Student: The target is a PTS EIIA type-4 domain-containing protein.

Target sequence: MVNILLLSHGPFCEGLLASLEMIAGPQKNIQALQLHAGQSPDDYRDKVDEALVALRGETMVFIDLKGGTPYNTAGFLKSKYSFDLITGMNLPMLISVLTMRTEESSVAELSKIALDPLNAGIELINLSENGGKKHAKLSLNKD

Starting minibinder sequence: SRLERYKAMLEADPEAAYTQIEEDFDAVFKHWFAEGGEEGAENVPPPGEYSEEQLAEIKEFFDTKDEIQAEPIYQEAMRRVLRSQ

Computed backbone of the complex, before any changes:
């Protein structure tokens, strides 16, 4: 099973994991490691290194923001470990990955799912269109 | 040092320095993460096969990024550049 590691400035990754588990139940092979306020980058790197060395199998690393300390940490650690690195993580992205993840899944397949714009969950909900007739057409899609 | 050079650049022209520093780090990321055709990729070792000298060089570069991005002058330059885009 592909391992998933969530890295972020502060508790964002912990909150993502908590929300994932509310929606999908307890998850295996996923952990969150936050950069604490005031934590040195060297100490954070050591913690992330310890987590990576303990993993067995393929790994994906998700980052809150490109260019920050968690990203720099993962960047260095790509010199030591093989993993895909994905930035701009959000809850719809992770739900799609975890929903599709099986024992047979590859990092390449799951990275494609994570990067699919349809799975990012970012859309403008436009309710200004006349909803009455369009609501009726939605009921026609029951088959 | 690279850190001292970057600090001096920020003092002289913060917005130009921010842009150049970010380009330098993007180039380093592309070099070490290059899949599918970045310059120098042919000679990049597989993960876990870097020499001690290569690891020290890579580590020093990312340590410099962590330190410079904590500087208030860098953060202000970033905000000004992003607002102007």
């Amino acid at each position: 099973m592909v391992n998933i590691l969530l890295l972020s400035h502060g508790p964002f990754c912990e909150g993502l994991l908590a929300s994932l588990e509310m929606i999908a139940g307890p998850q295996k092979n996923i952990q969150a490691l936050q950069l604490h306020a005031g934590q040195s980058p060297d100490d954070y790197r050591d913690k992330v290194d310890e987590a990576l060395v303990a993993l067995r199998g393929e790994t994906m690393v998700f980052i809150d923001l490109k260019g920050g300390t968690p990203y720099n940490t993962a960047g260095f650690l790509k010199s030591k470990y093989s993993f895909d690195l994905i930035t701009g993580m959000n809850l719809p992205m992770l739900i799609s990955v975890l929903t599709m993840r099986t024992e047979e899944s590859s990092v390449a397949e799951l990275s494609k799912i994570a990067l699919d714009p349809l799975n990012a969950g970012i859309e403008l909900i436009n309710l200004s269109e006349n909803g009455g007739k369009k609501h009726a057409k939605l009921s026609l899609n029951k088959d | 040092s690279r850190l001292e050079r970057y600090k001096a650049m920020l003092e002289a022209d913060p917005e130009a320095a921010y842009t150049q520093i970010e380009e330098d780090f993007d180039a380093v990321f592309k070099h070490w993460f290059a899949e599918g055709g970045e310059e120098g990729a042919e000679n990049v070792p597989p993960p876990g096969e870097y020499s001690e000298e290569q690891l020290a060089e890579i580590k020093e570069f990312f340590d410099t990024k962590d330190e410079i991005q904590a500087e208030p002058i860098y953060q202000e330059a970033m905000r000004r550049v992003l607002r102007s885009q």

Tutor: Every structure and binding outcome here comes from computational prediction, and none is measured.

Student: The first step is P47I, at a binder loop proline that rests against target Y81 and S82. Would it bind any differently from the starting design, our reference?

Tutor: Yes, more weakly, by prediction. Isoleucine only grazes target K78, K80, Y81 and S82. Proline's ring restricts the backbone, so it may both shape this loop and fit the surface more snugly.

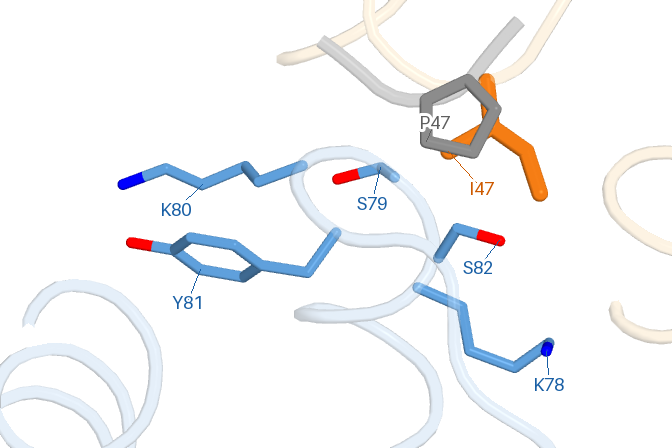
P47I beside target K78 to S82, with the old side chain gray, the new one orange and target residues blue. Here and below, any dashes link polar atoms that lie close in one sampled model; some don't hold up in repeat predictions, and the text doesn't count them.

Student: Binder F62, in helix 3, lies against target N72, G75 and F76. Is F62N worse at binding than the reference?

Tutor: Yes, it is predicted to be far worse, and no reliable bound arrangement emerges. Target G75 has no side chain, leaving room for a broad ring against its helix. Small, polar asparagine probably cannot cover that patch.

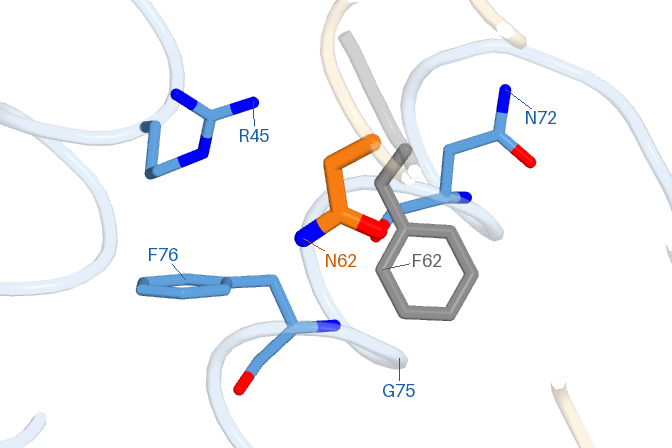
F62N laid onto the reference pose, with target R45, N72, G75 and F76.

Student: Binder I58, a turn earlier, leans on target F76. How does I58Q look for binding?

Tutor: Unremarkable, with predicted binding about unchanged. Glutamine still meets F76, perhaps using its methylene groups in place of isoleucine's. A tie is not carried forward, so I58 stays.

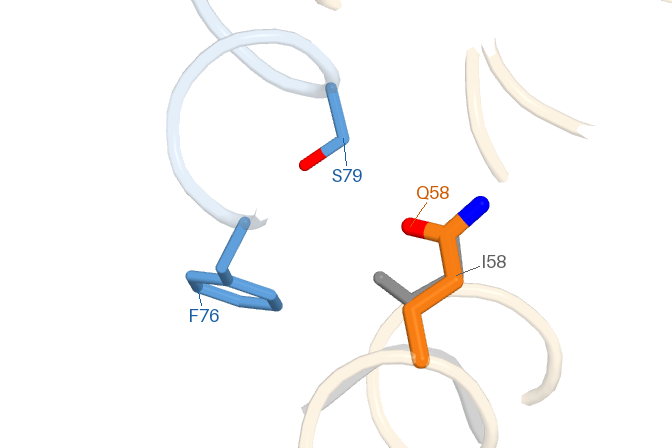
I58Q near target F76 and S79.

Student: K65, in binder helix 3, hydrogen-bonds to the backbone of target G67 and touches N72. Does K65T impair binding?

Tutor: No, modelled binding is left intact. Threonine keeps the N72 contact but loses the G67 bond, while binder Q69 gains one to the backbone of target G68. That exchange may explain the tie.

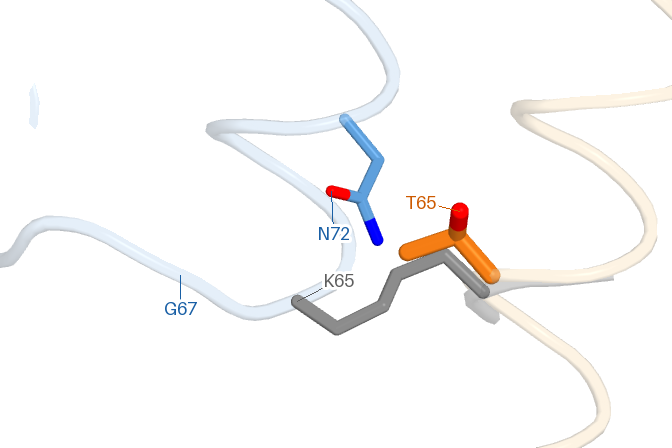
K65T with target G67 and N72.

Student: Binder K59, also in helix 3, contacts target F76 but sits near R45, another positive charge. Does K59Y leave binding unchanged?

Tutor: No, computed binding goes down. Tyrosine hydrogen-bonds to target D42 and lies against R45 and F76, but binder D63 loses its salt bridge with R45. That loss may outweigh the new contacts and the relief from repulsion, or lysine may simply suit the site better.

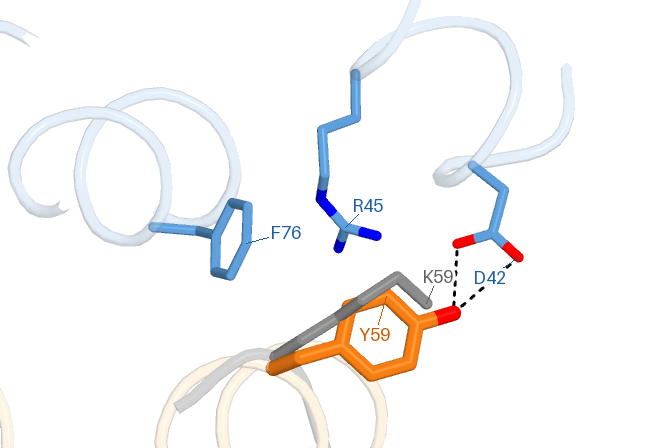
K59Y among target D42, R45 and F76.

Student: L55, in binder helix 3, only brushes target F76 and S79. Tell me whether L55E binds better or worse than the reference.

Tutor: Neither; predicted binding looks about equal. Glutamate skims those residues and target K80, suggesting a peripheral site. Binder G48 adds a backbone hydrogen bond with K80, and binder D66 settles against target N72, without evident benefit.

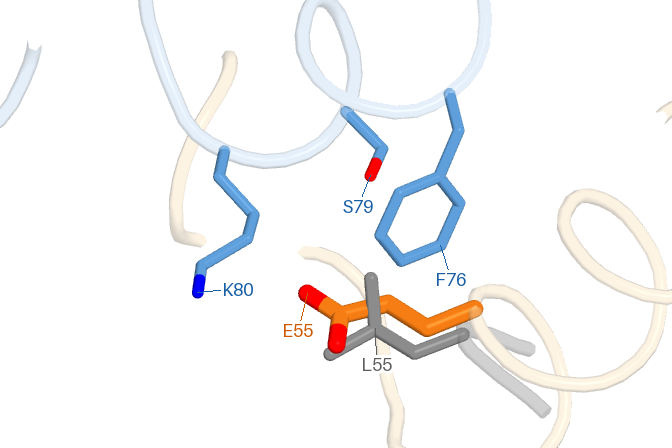
L55E near target F76, S79 and K80.

Student: F33, in binder helix 2, sits against target G75 and K78. Would F33V bind any differently?

Tutor: No, essentially no differently in the prediction. Valine reaches both residues, so the aromatic ring seems dispensable here.

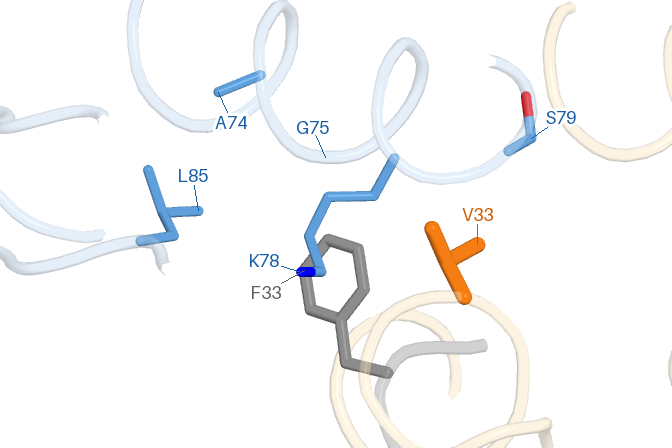
F33V with target A74, G75, K78, S79 and L85.

Student: D66, in binder helix 3, touches target P41 and hydrogen-bonds to target T69 and N72. Is D66L worse at binding than the reference?

Tutor: Yes, far worse by prediction, with no dependable placement on the target. Leucine is roughly aspartate's shape, but its side chain cannot hydrogen-bond, so it probably leaves those polar partners unsatisfied.

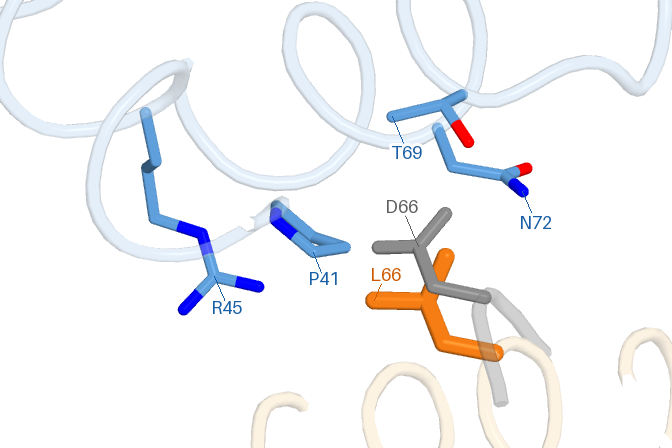
D66L with target P41, R45, T69 and N72.

Student: Back at binder F33, which contacts target G75 and K78, how does F33P look?

Tutor: Unremarkable; expected binding hardly moves. Proline makes no lasting target contact, and binder K65 loses its bond to target G67. Together with F33V and K65T, this suggests that neither interaction is essential.

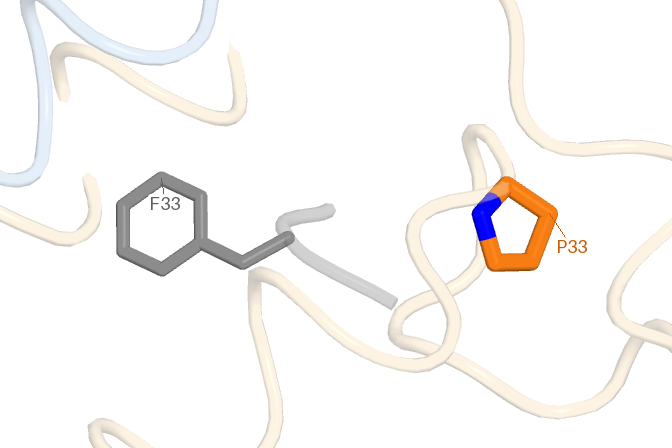
F33P, with the old binder laid onto the new pose and no target residue close enough to draw.

Student: Binder loop residue Y50 rests on target S79. Does Y50H impair binding?

Tutor: No, binding is predicted to hold. Histidine stays against S79 and adds a hydrogen bond to its backbone. Either ring seems adequate, and the extra bond may only repay the cost of displacing water.

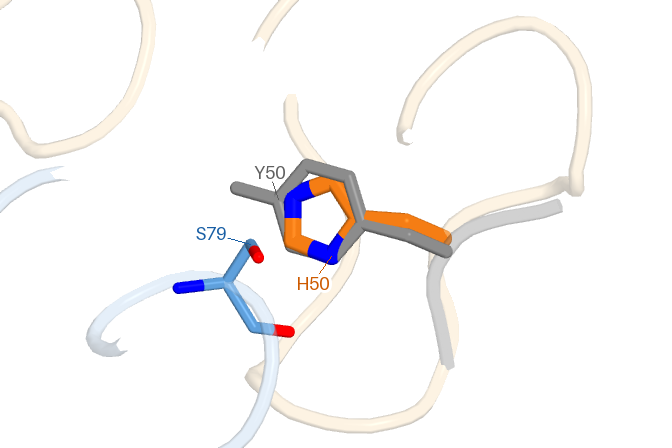
Y50H beside target S79.

Student: Does D66Q leave binding unchanged? It replaces the binder aspartate that meets target P41, T69 and N72.

Tutor: No, predicted binding drops sharply, and the complex has no trustworthy pose. Glutamine can hydrogen-bond, but it is longer and neutral. Since leucine also fares badly, the site probably needs aspartate's short reach, its charge, or both.

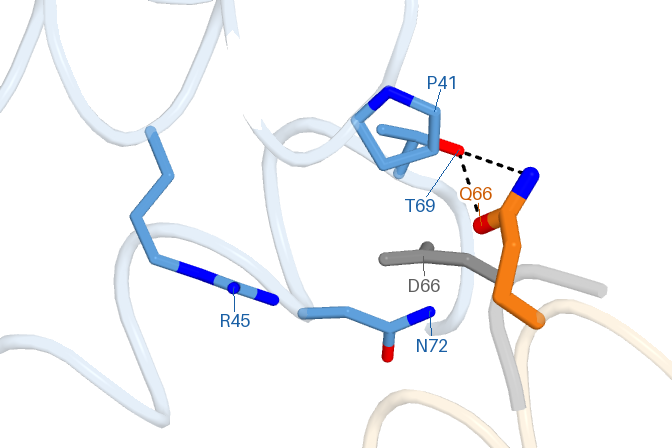
D66Q with target P41, R45, T69 and N72.

Student: F62P replaces the binder ring lying over target N72, G75 and F76. Is binding better or worse than the reference?

Tutor: Far worse, as modelled, again without a convincing bound position. Like asparagine, proline removes the broad aromatic surface, which is the likely shared cause. It may also distort helix 3, since it lacks a backbone amide hydrogen.

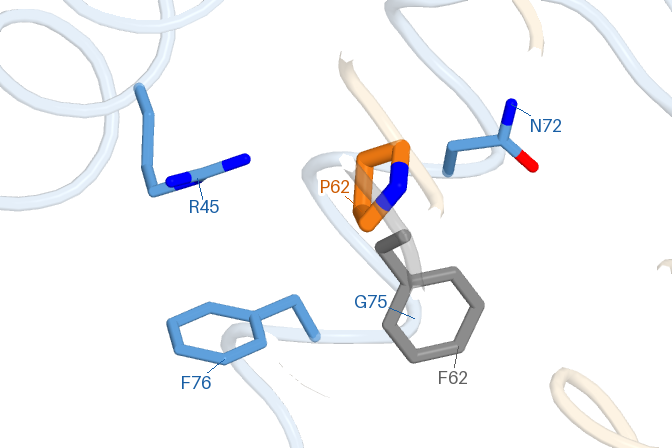
F62P with target R45, N72, G75 and F76.

Student: Would P47R, at the binder proline against target Y81 and S82, make any difference to binding?

Tutor: Yes, it is expected to bind more weakly. Arginine hydrogen-bonds to S82, but the Y81 packing goes, as does the backbone bond between binder G48 and target S79. As with isoleucine, the loop may miss proline's compact, rigid shape.

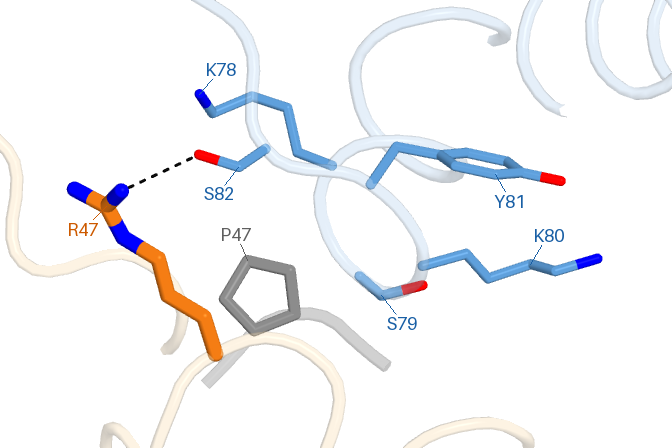
P47R beside target K78 to S82.

Student: Binder Q69, in helix 3, lies against target G68 and hydrogen-bonds to target T69. Is Q69T worse at binding?

Tutor: Yes, worse in the prediction. The new threonine has no stable contact with the target, and binder K65 loses its bond to target G67. That bond seems expendable in other steps, so threonine's shorter reach is the likelier cause.

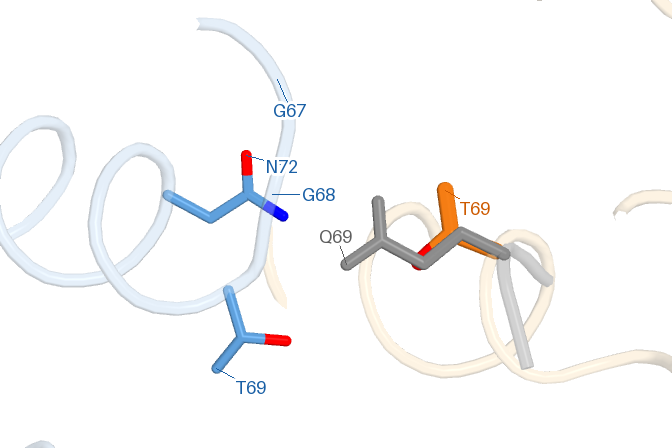
Q69T near target G67, G68, T69 and N72.

Student: F29, in binder helix 2, presses against target Y71 and G75. How does F29M look for binding?

Tutor: Promising: predicted binding improves, and this variant becomes the reference. Methionine keeps the G75 contact and gives up Y71. Its flexible chain may fit more comfortably than a rigid ring, though the contacts alone do not explain the gain.

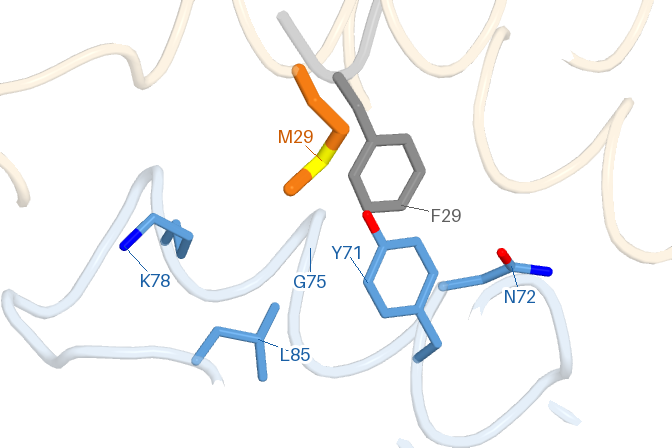
F29M with target Y71, N72, G75, K78 and L85.

Student: With F29M carried forward, does G36P leave binding unchanged? This binder loop glycine has no consistent target contact.

Tutor: Yes, computed binding is about unchanged. Proline makes no lasting contact either, and the loop apparently tolerates a stiffer residue. The reference keeps G36.

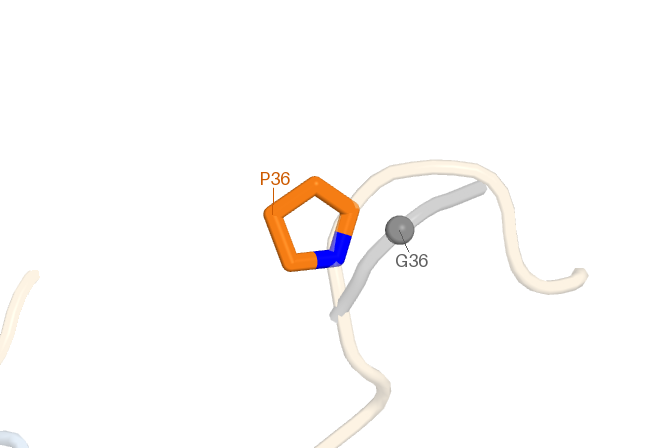
G36P, with no target residue near enough to draw.

Student: K59V replaces the binder lysine that touches target F76 near R45. Tell me whether it binds better or worse than the reference.

Tutor: Far worse, by prediction. Valine still touches F76, but binder M29 loses contact with target G75, and binder E35 no longer sits near the like-charged target D84. These distant changes hint at a shifted interface without fully explaining so large a drop. Tyrosine and valine both remove a repulsion at position 59 yet fare worse, so lysine's long, flexible chain may matter more.

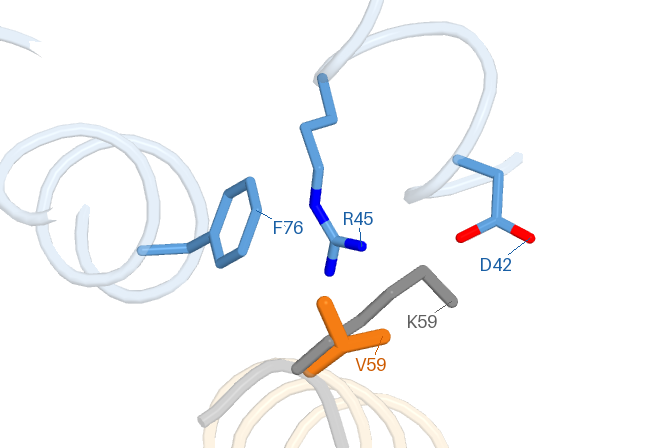
K59V with target D42, R45 and F76.

Student: Binder F25, in helix 2, makes no persistent contact with the target. Would F25Q bind any differently from the reference?

Tutor: Yes, more strongly according to the prediction, so it is kept. Glutamine lies against target Y71 and hydrogen-bonds to target N72, while binder D66 also packs against N72. The amide probably helps by offering a polar partner that phenylalanine cannot.

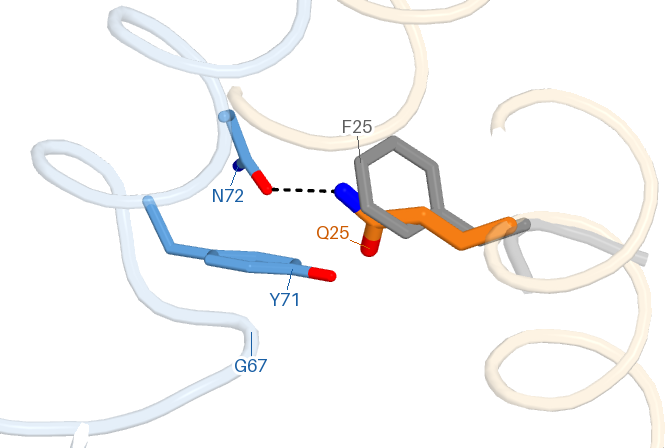
F25Q with target G67, Y71 and N72.

Student: Which design is best overall?

Tutor: F29M+F25Q, which is predicted to bind far better than the start, with a confidently modelled interface.

Final sequence: SRLERYKAMLEADPEAAYTQIEEDQDAVMKHWFAEGGEEGAENVPPPGEYSEEQLAEIKEFFDTKDEIQAEPIYQEAMRRVLRSQ

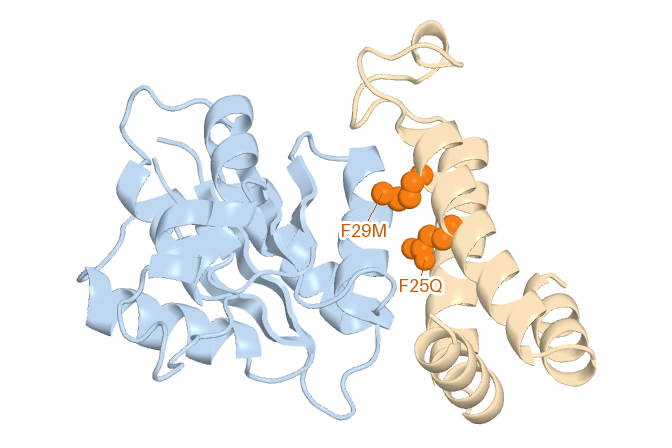
The whole final complex, with the target pale blue, the binder pale orange and the F29M+F25Q side chains as orange spheres.

Student: What does this target want from a binder?

Tutor: The predictions favor covering the target helix around N72, G75 and F76, with hydrogen bonds alongside. On binder helix 3, that means an aromatic F62 over the glycine, a short, charged D66 bonding to target T69 and N72, and a Q69 long enough to reach those same partners. They also favor keeping binder K59 against target F76, with binder D63 salt-bridged to target R45.

On binder helix 2, they favor polar Q25 beside target Y71 and N72, and flexible, nonpolar M29 over target G75. The final model also pairs binder D26 with target K66 and binder E35 with target K78, though no step tests those salt bridges. In the binder loop, P47 is preferred against target Y81 and S82, next to the backbone bond from binder G48 to target S79.

Binder positions 33, 36, 50, 55, 58 and 65 tolerate the mutations tried, without predicted gain. The predictions argue against replacing F62, D66 or P47, shortening Q69, or trading away K59 merely because a like charge is nearby.